Interviewer: The target is a plasmid stabilization protein from Bacteroidota: MKIKPFSTELSDEAEADFDKSYEFYYQDSPKVADTLFIRINLSFENIKQNPKSFPVAHKDVRKYVVKKFPFVIYYRIVDAVIQVAAIFHTSRNSEIWDERI

The starting minibinder is: MSFLAEGRPALDRAAEEAVRELRGRADLDSEEGWAEVREVVYRHAKRVMPELTAGNFIGIAAIVVLVLSGREPTEDDWRLASRFARRREAANQ

The two are predicted to dock like this:
Amino acid sequence: MKIKPFSTELSDEAEADFDKSYEFYYQDSPKVADTLFIRINLSFENIKQNPKSFPVAHKDVRKYVVKKFPFVIYYRIVDAVIQVAAIFHTSRNSEIWDERI
Amino acid sequence: MSFLAEGRPALDRAAEEAVRELRGRADLDSEEGWAEVREVVYRHAKRVMPELTAGNFIGIAAIVVLVLSGREPTEDDWRLASRFARRREAANQ
């Protein structure tokens, strides 16, 4: 039939990462927080379109740098699923190996 | 039942109309261009859903921006937009 598209799944920890980041920006400006939301959704789409084109950060985990915001999406590919493990501020890169992978 | 799931067909049409109005002239990297996108999306979405919520609005806006960036939205894209929209609704309560 047709090629099955990738889907995106966030771990509980990755969803918490987003919520904390969204709330942080919301305090200053709901518009900026909404822009972060939109940029993250665009990032998921970019990953789904070319899931193997972004650098490997550790083992089978890849990283995608969010445009215009200091955040990195860490994900792995399992079959046709993009499994998002973390959405970290760029200052936290070293924590991912010890806590989530 | 999610908020976007109940209104999705009408919101799909509103998103398509917003894209048609903005195609070829939207500047997603400037503040002025972003403000125009938000205004156009709001107008079309409010017309089809007079009780438009902030969550519904931002969910549609995410889809419109995705299409203006040269992508075709999938069911997964709508599912994610709905999920984040519900979180915004919860935060406002």

Designer: All structures and binding outcomes here are computed predictions, not measurements.

Interviewer: Would Val65→Met/Arg88→Asn be a step backward for this binder?

Designer: Yes, predicted binding worsens sharply. In the starting design, Val65 rests on target Ile38, while binder Arg88 hydrogen-bonds to target Tyr22 and pairs with target Asp34. The variant cannot be placed reliably, so its contacts are unknown.

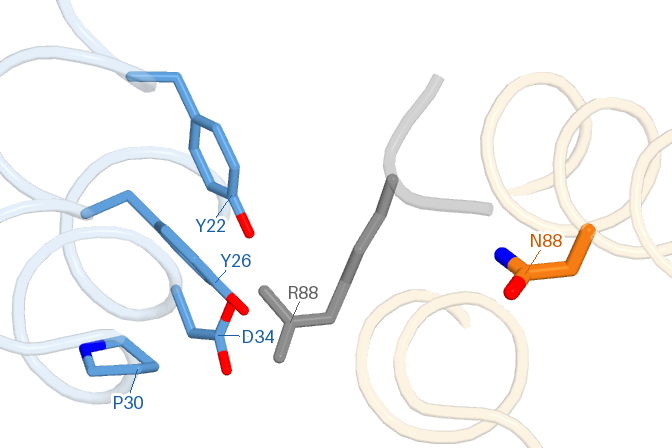
Arg88→Asn overlaid on the earlier pose, with the old side chain gray, the new one orange, and target Tyr22, Tyr26, Pro30 and Asp34 blue. In every panel, a dashed line is a polar contact in that particular model; the discussion ignores those that don't recur across predictions.

Interviewer: Is Arg38→Tyr/Arg87→Gln/Arg88→Glu worth pursuing?

Designer: No, it is predicted to bind far worse, with no dependable pose. The original Arg87 forms salt bridges with target Glu15 and Asp19. Removing that charge and reversing its neighbor's probably suits this acidic surface poorly.

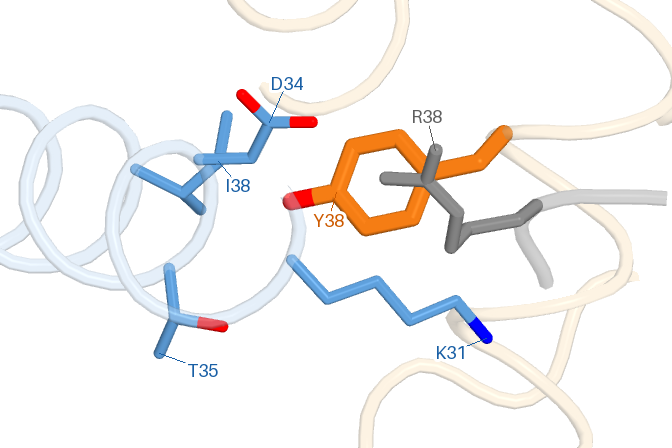
Arg38→Tyr beside target Lys31, Asp34, Thr35 and Ile38.

Interviewer: Does Trp34→Phe/Arg79→Glu weaken or strengthen the grip?

Designer: It strengthens the predicted grip and becomes the incumbent. Tryptophan touches target Ile38, whereas phenylalanine also reaches target Thr35 and Arg39. The smaller ring may fit well enough to offset losing binder Arg79's hydrogen bond to the backbone of target Thr8.

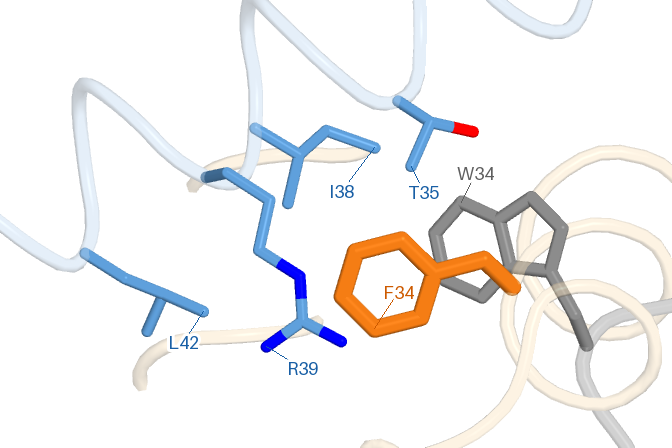
Trp34→Phe with target Thr35, Ile38, Arg39 and Leu42.

Interviewer: Should Ile58→Phe/Leu66→Phe/Leu80→Phe be considered a gain-of-binding variant?

Designer: No, it shows a large predicted loss and no trustworthy pose. The old side chains already pack against the target, including its Phe37, Leu42 and Phe44 respectively, so larger rings may crowd the interface.

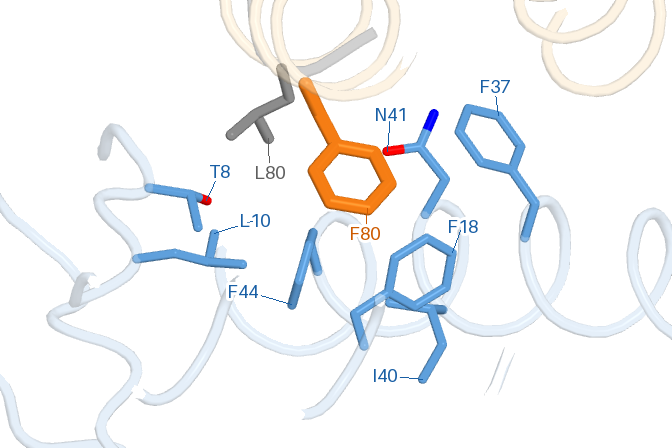
Leu80→Phe among target residues including Thr8, Phe18, Phe37 and Phe44.

Interviewer: Would Ser30→Gln/Ala61→Pro set the binder back?

Designer: Yes, modelled binding is far worse, and the placement is uncertain. The serine only grazes target Arg39, and the alanine target Ile38, so contacts explain little. Proline may disrupt the binder's third helix.

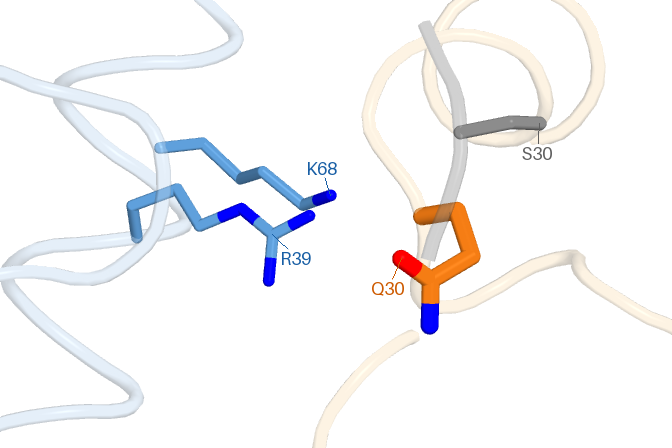
Ser30→Gln overlaid on the earlier pose, near target Arg39 and Lys68.

Interviewer: Is Arg38→Thr/Val65→Leu worth following up?

Designer: No, predicted binding falls steeply, leaving no credible pose. The incumbent's Arg38 pairs with target Asp34, a salt bridge threonine cannot make. Binder Val65 lies against target Ile38 and Leu42, where leucine may fit less well.

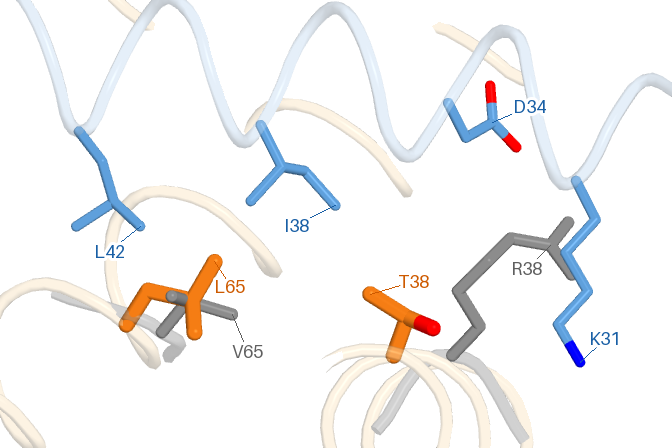
Val65→Leu and Arg38→Thr with target Lys31, Asp34, Ile38 and Leu42.

Interviewer: Does Leu11→Tyr/Ile58→Pro/Arg71→Phe loosen or tighten the hold?

Designer: It tightens the predicted hold and becomes the incumbent. Phenylalanine gives up arginine's hydrogen bond to target Asn46 but adds packing against target Leu42 and Gln49. Proline keeps target Asp34 and Phe37, while target Ile38 passes to binder Ala61 and Ala62. The tyrosine makes no lasting target contact. The repacking may help, though no mutation is isolated.

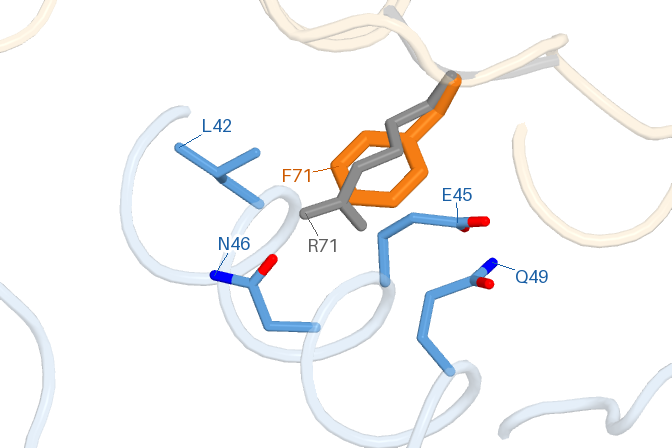
Arg71→Phe beside target Leu42, Glu45, Asn46 and Gln49.

Interviewer: Does Phe34→Arg/Arg83→Glu count as a gain of binding?

Designer: No, the predicted loss is large, with no reliable pose. Binder Phe34 lies against target Arg39, and binder Arg83 pairs with target Glu15. Both mutations would bring like charges together, a plausible cause.

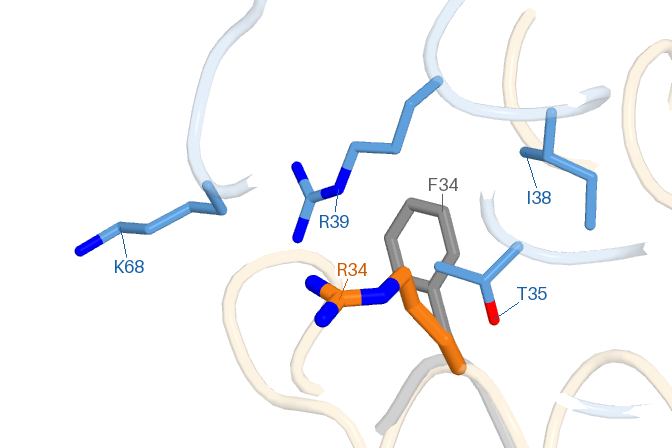
Phe34→Arg overlaid on the earlier pose, with target Thr35, Ile38, Arg39 and Lys68.

Interviewer: Would Ala62→Leu/Glu79→Arg be a step backward?

Designer: No, it is a predicted step forward and the new incumbent. Leucine meets target Phe37, Ile38 and Asn41 as alanine does, perhaps filling the space more fully. The restored arginine regains its hydrogen bond to the backbone of target Thr8. Either could contribute.

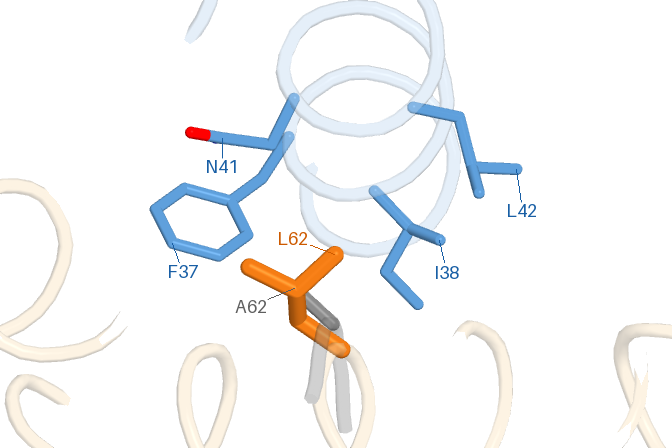
Ala62→Leu with target Phe37, Ile38, Asn41 and Leu42.

Interviewer: Is Ala61→Leu/Phe84→Thr worth pursuing for binding?

Designer: No, it is expected to bind worse. Leucine gains packing against target Ile38, but of the target's Phe18, Tyr22 and Phe37, all touched by the phenylalanine, threonine keeps only Tyr22. Uncovering that aromatic cluster probably outweighs the gain.

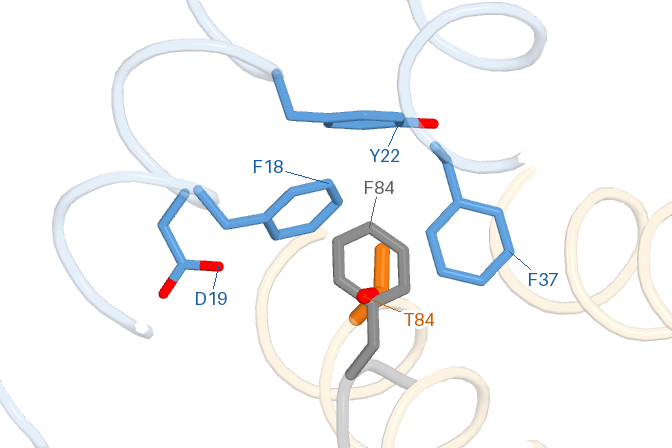
Phe84→Thr with target Phe18, Asp19, Tyr22 and Phe37.

Interviewer: Does Leu28→Gln/Arg88→Leu weaken or strengthen binding?

Designer: It weakens predicted binding greatly. Glutamine preserves the backbone hydrogen bond to target Arg39. Leucine still touches target Tyr22 but loses the salt bridge that the incumbent's Arg88 now makes with target Glu23. Binder Leu80 and Arg87 also lose packing, suggesting a disturbance along the fourth helix.

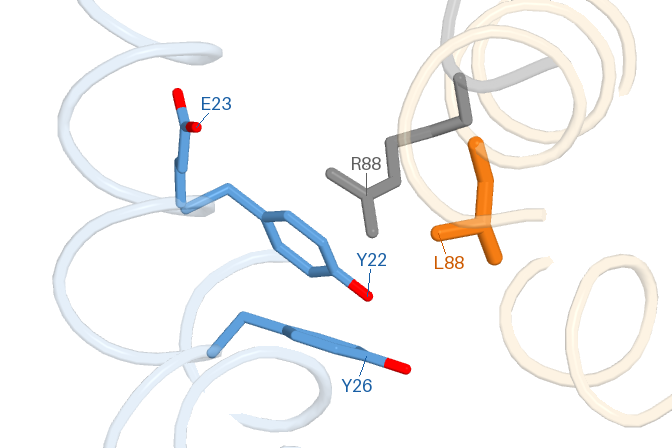
Arg88→Leu beside target Tyr22, Glu23 and Tyr26.

Interviewer: Is Gly55→Ala/Phe71→Met a gain-of-binding variant?

Designer: Yes, it gains predicted binding and becomes the incumbent. The contacts don't explain why: methionine keeps target Glu45 but drops target Leu42 and Gln49, and neither residue at binder position 55 steadily touches the target. Binder Asp77 also loses its salt bridge to target Lys48.

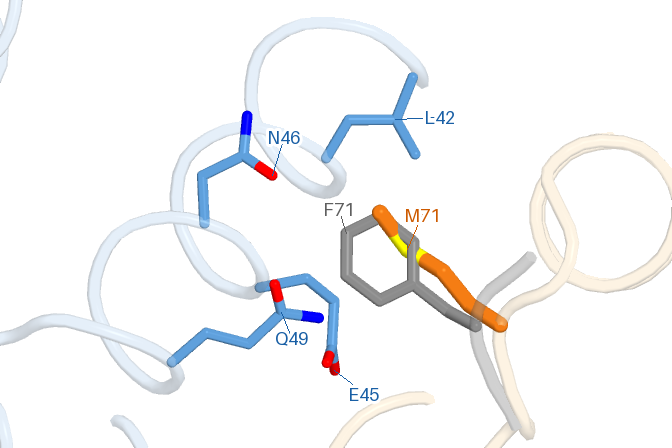
Phe71→Met with target Leu42, Glu45, Asn46 and Gln49.

Interviewer: Would Arg38→His/Asp77→Leu/Phe84→Tyr be a setback?

Designer: Yes, computed binding worsens. Tyrosine keeps the same aromatic partners, and leucine removes a negative charge near target Glu45. However, histidine trades the salt bridge with target Asp34 for a hydrogen bond. That exchange, or accommodating tyrosine's hydroxyl, may be the cost.

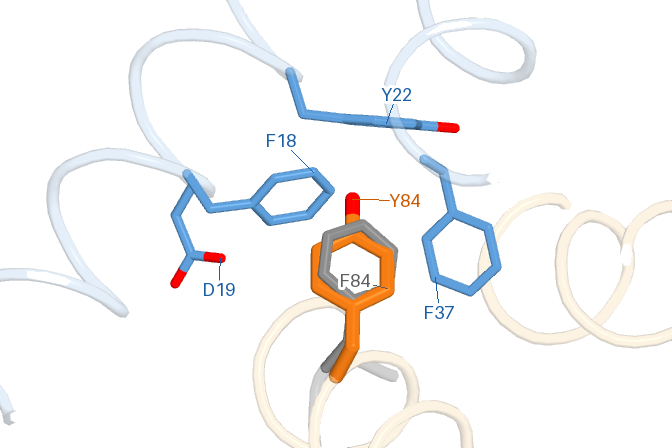
Phe84→Tyr with target Phe18, Asp19, Tyr22 and Phe37.

Interviewer: Is Phe57→His/Ala81→Ile worth taking further?

Designer: No, it is predicted to bind worse. The phenylalanine leans on target Asp34, while histidine finds no steady partner. Isoleucine, like alanine, only brushes target Phe37, so it seems to offer nothing in return. Binder Leu62 also loses contact with target Ile38.

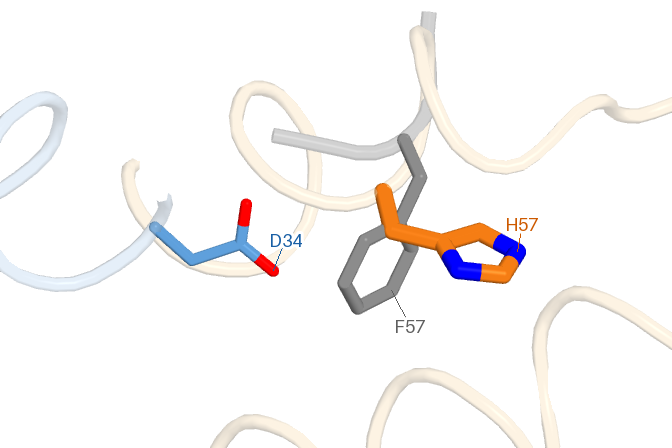
Phe57→His beside target Asp34.

Interviewer: Does Gly59→Val/Arg87→His weaken or strengthen the grip?

Designer: It weakens the modelled grip. Valine, like glycine, hardly reaches target Phe37. Histidine, shorter than arginine and mostly neutral, loses the salt bridges to target Glu15 and Asp19, which seems the likelier cause.

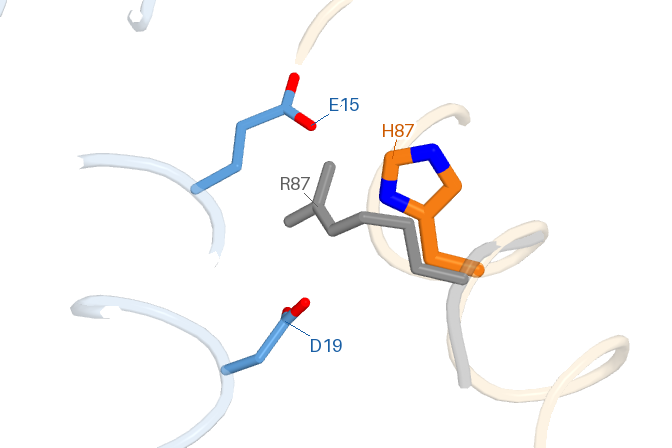
Arg87→His with target Glu15 and Asp19.

Interviewer: Should Phe34→Leu/Leu80→Gln/Arg88→Val be considered a gain?

Designer: No, it loses predicted binding. Leucine keeps phenylalanine's partners, but glutamine swaps packing against target Thr8 and Phe44 for a hydrogen bond to that threonine's backbone. Valine loses target Tyr22 and Glu23. Those fourth-helix losses could account for it.

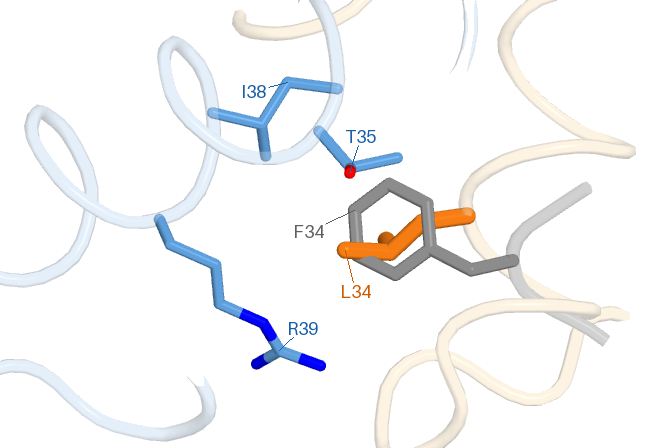
Phe34→Leu with target Thr35, Ile38 and Arg39.

Interviewer: Would Arg38→Val/Ala81→Asn/Phe84→Ile be a step backward?

Designer: Yes, predicted binding is far worse, and the pose shifts. Valine loses arginine's contacts with target Lys31 and Asp34. Isoleucine still meets the aromatic cluster, and asparagine only skims target Phe37. The missing salt bridge and the loss of a flat ring may both matter.

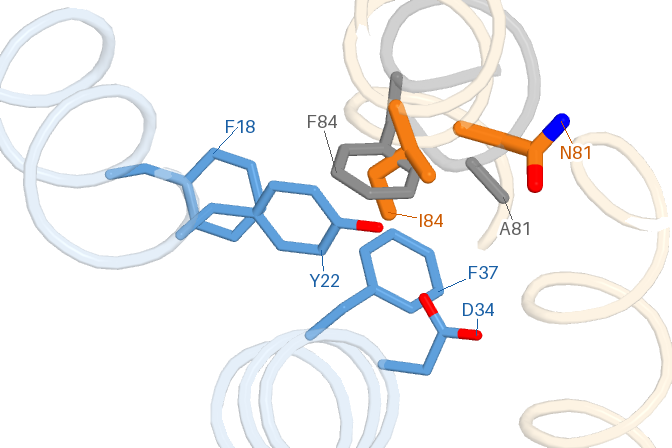
Phe84→Ile and Ala81→Asn with target Phe18, Tyr22, Asp34 and Phe37, the old binder overlaid on the new pose.

Interviewer: Which design comes out best?

Designer: The incumbent carrying Trp34→Phe/Leu11→Tyr/Ile58→Pro/Ala62→Leu/Gly55→Ala/Arg71→Met, with Arg79 restored. It is predicted to bind far better than the start, with a confidently modelled interface. Its sequence is: MSFLAEGRPAYDRAAEEAVRELRGRADLDSEEGFAEVREVVYRHAKRVMPELTAANFPGIALIVVLVLSGMEPTEDDWRLASRFARRREAANQ

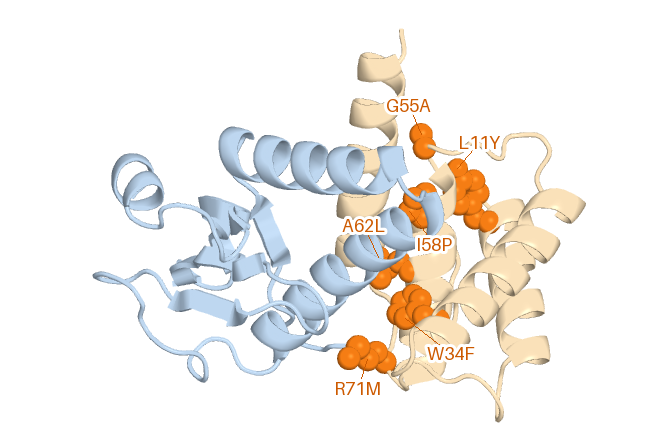
The final complex, with the target pale blue, the binder pale orange, and side chains that differ from the start as orange spheres.

Interviewer: What does this target want from a binder?

Designer: The predictions favor a nonpolar center with well-matched side chain sizes. Binder Phe34, Pro58, Leu62, Val65 and Leu66 cover the target helix bearing Phe37, Ile38 and Leu42. Binder Leu80 meets target Phe44, and binder Phe84 puts a ring against target Phe18, Tyr22 and Phe37.

Around that center, they favor long, positive side chains: binder Arg38 for target Asp34, Arg79 for the target's Thr8 backbone and Glu9, Arg83 and Arg87 for the target's Glu15 and Asp19 patch, and Arg88 for target Glu23.

They disfavor removing the charge at binder positions 38, 83, 87 or 88, making positions 80 or 84 polar, adding several bulky rings at once, or putting proline at 61, although it is accepted at 58. Every variant combines mutations, so these preferences for individual positions remain inferences.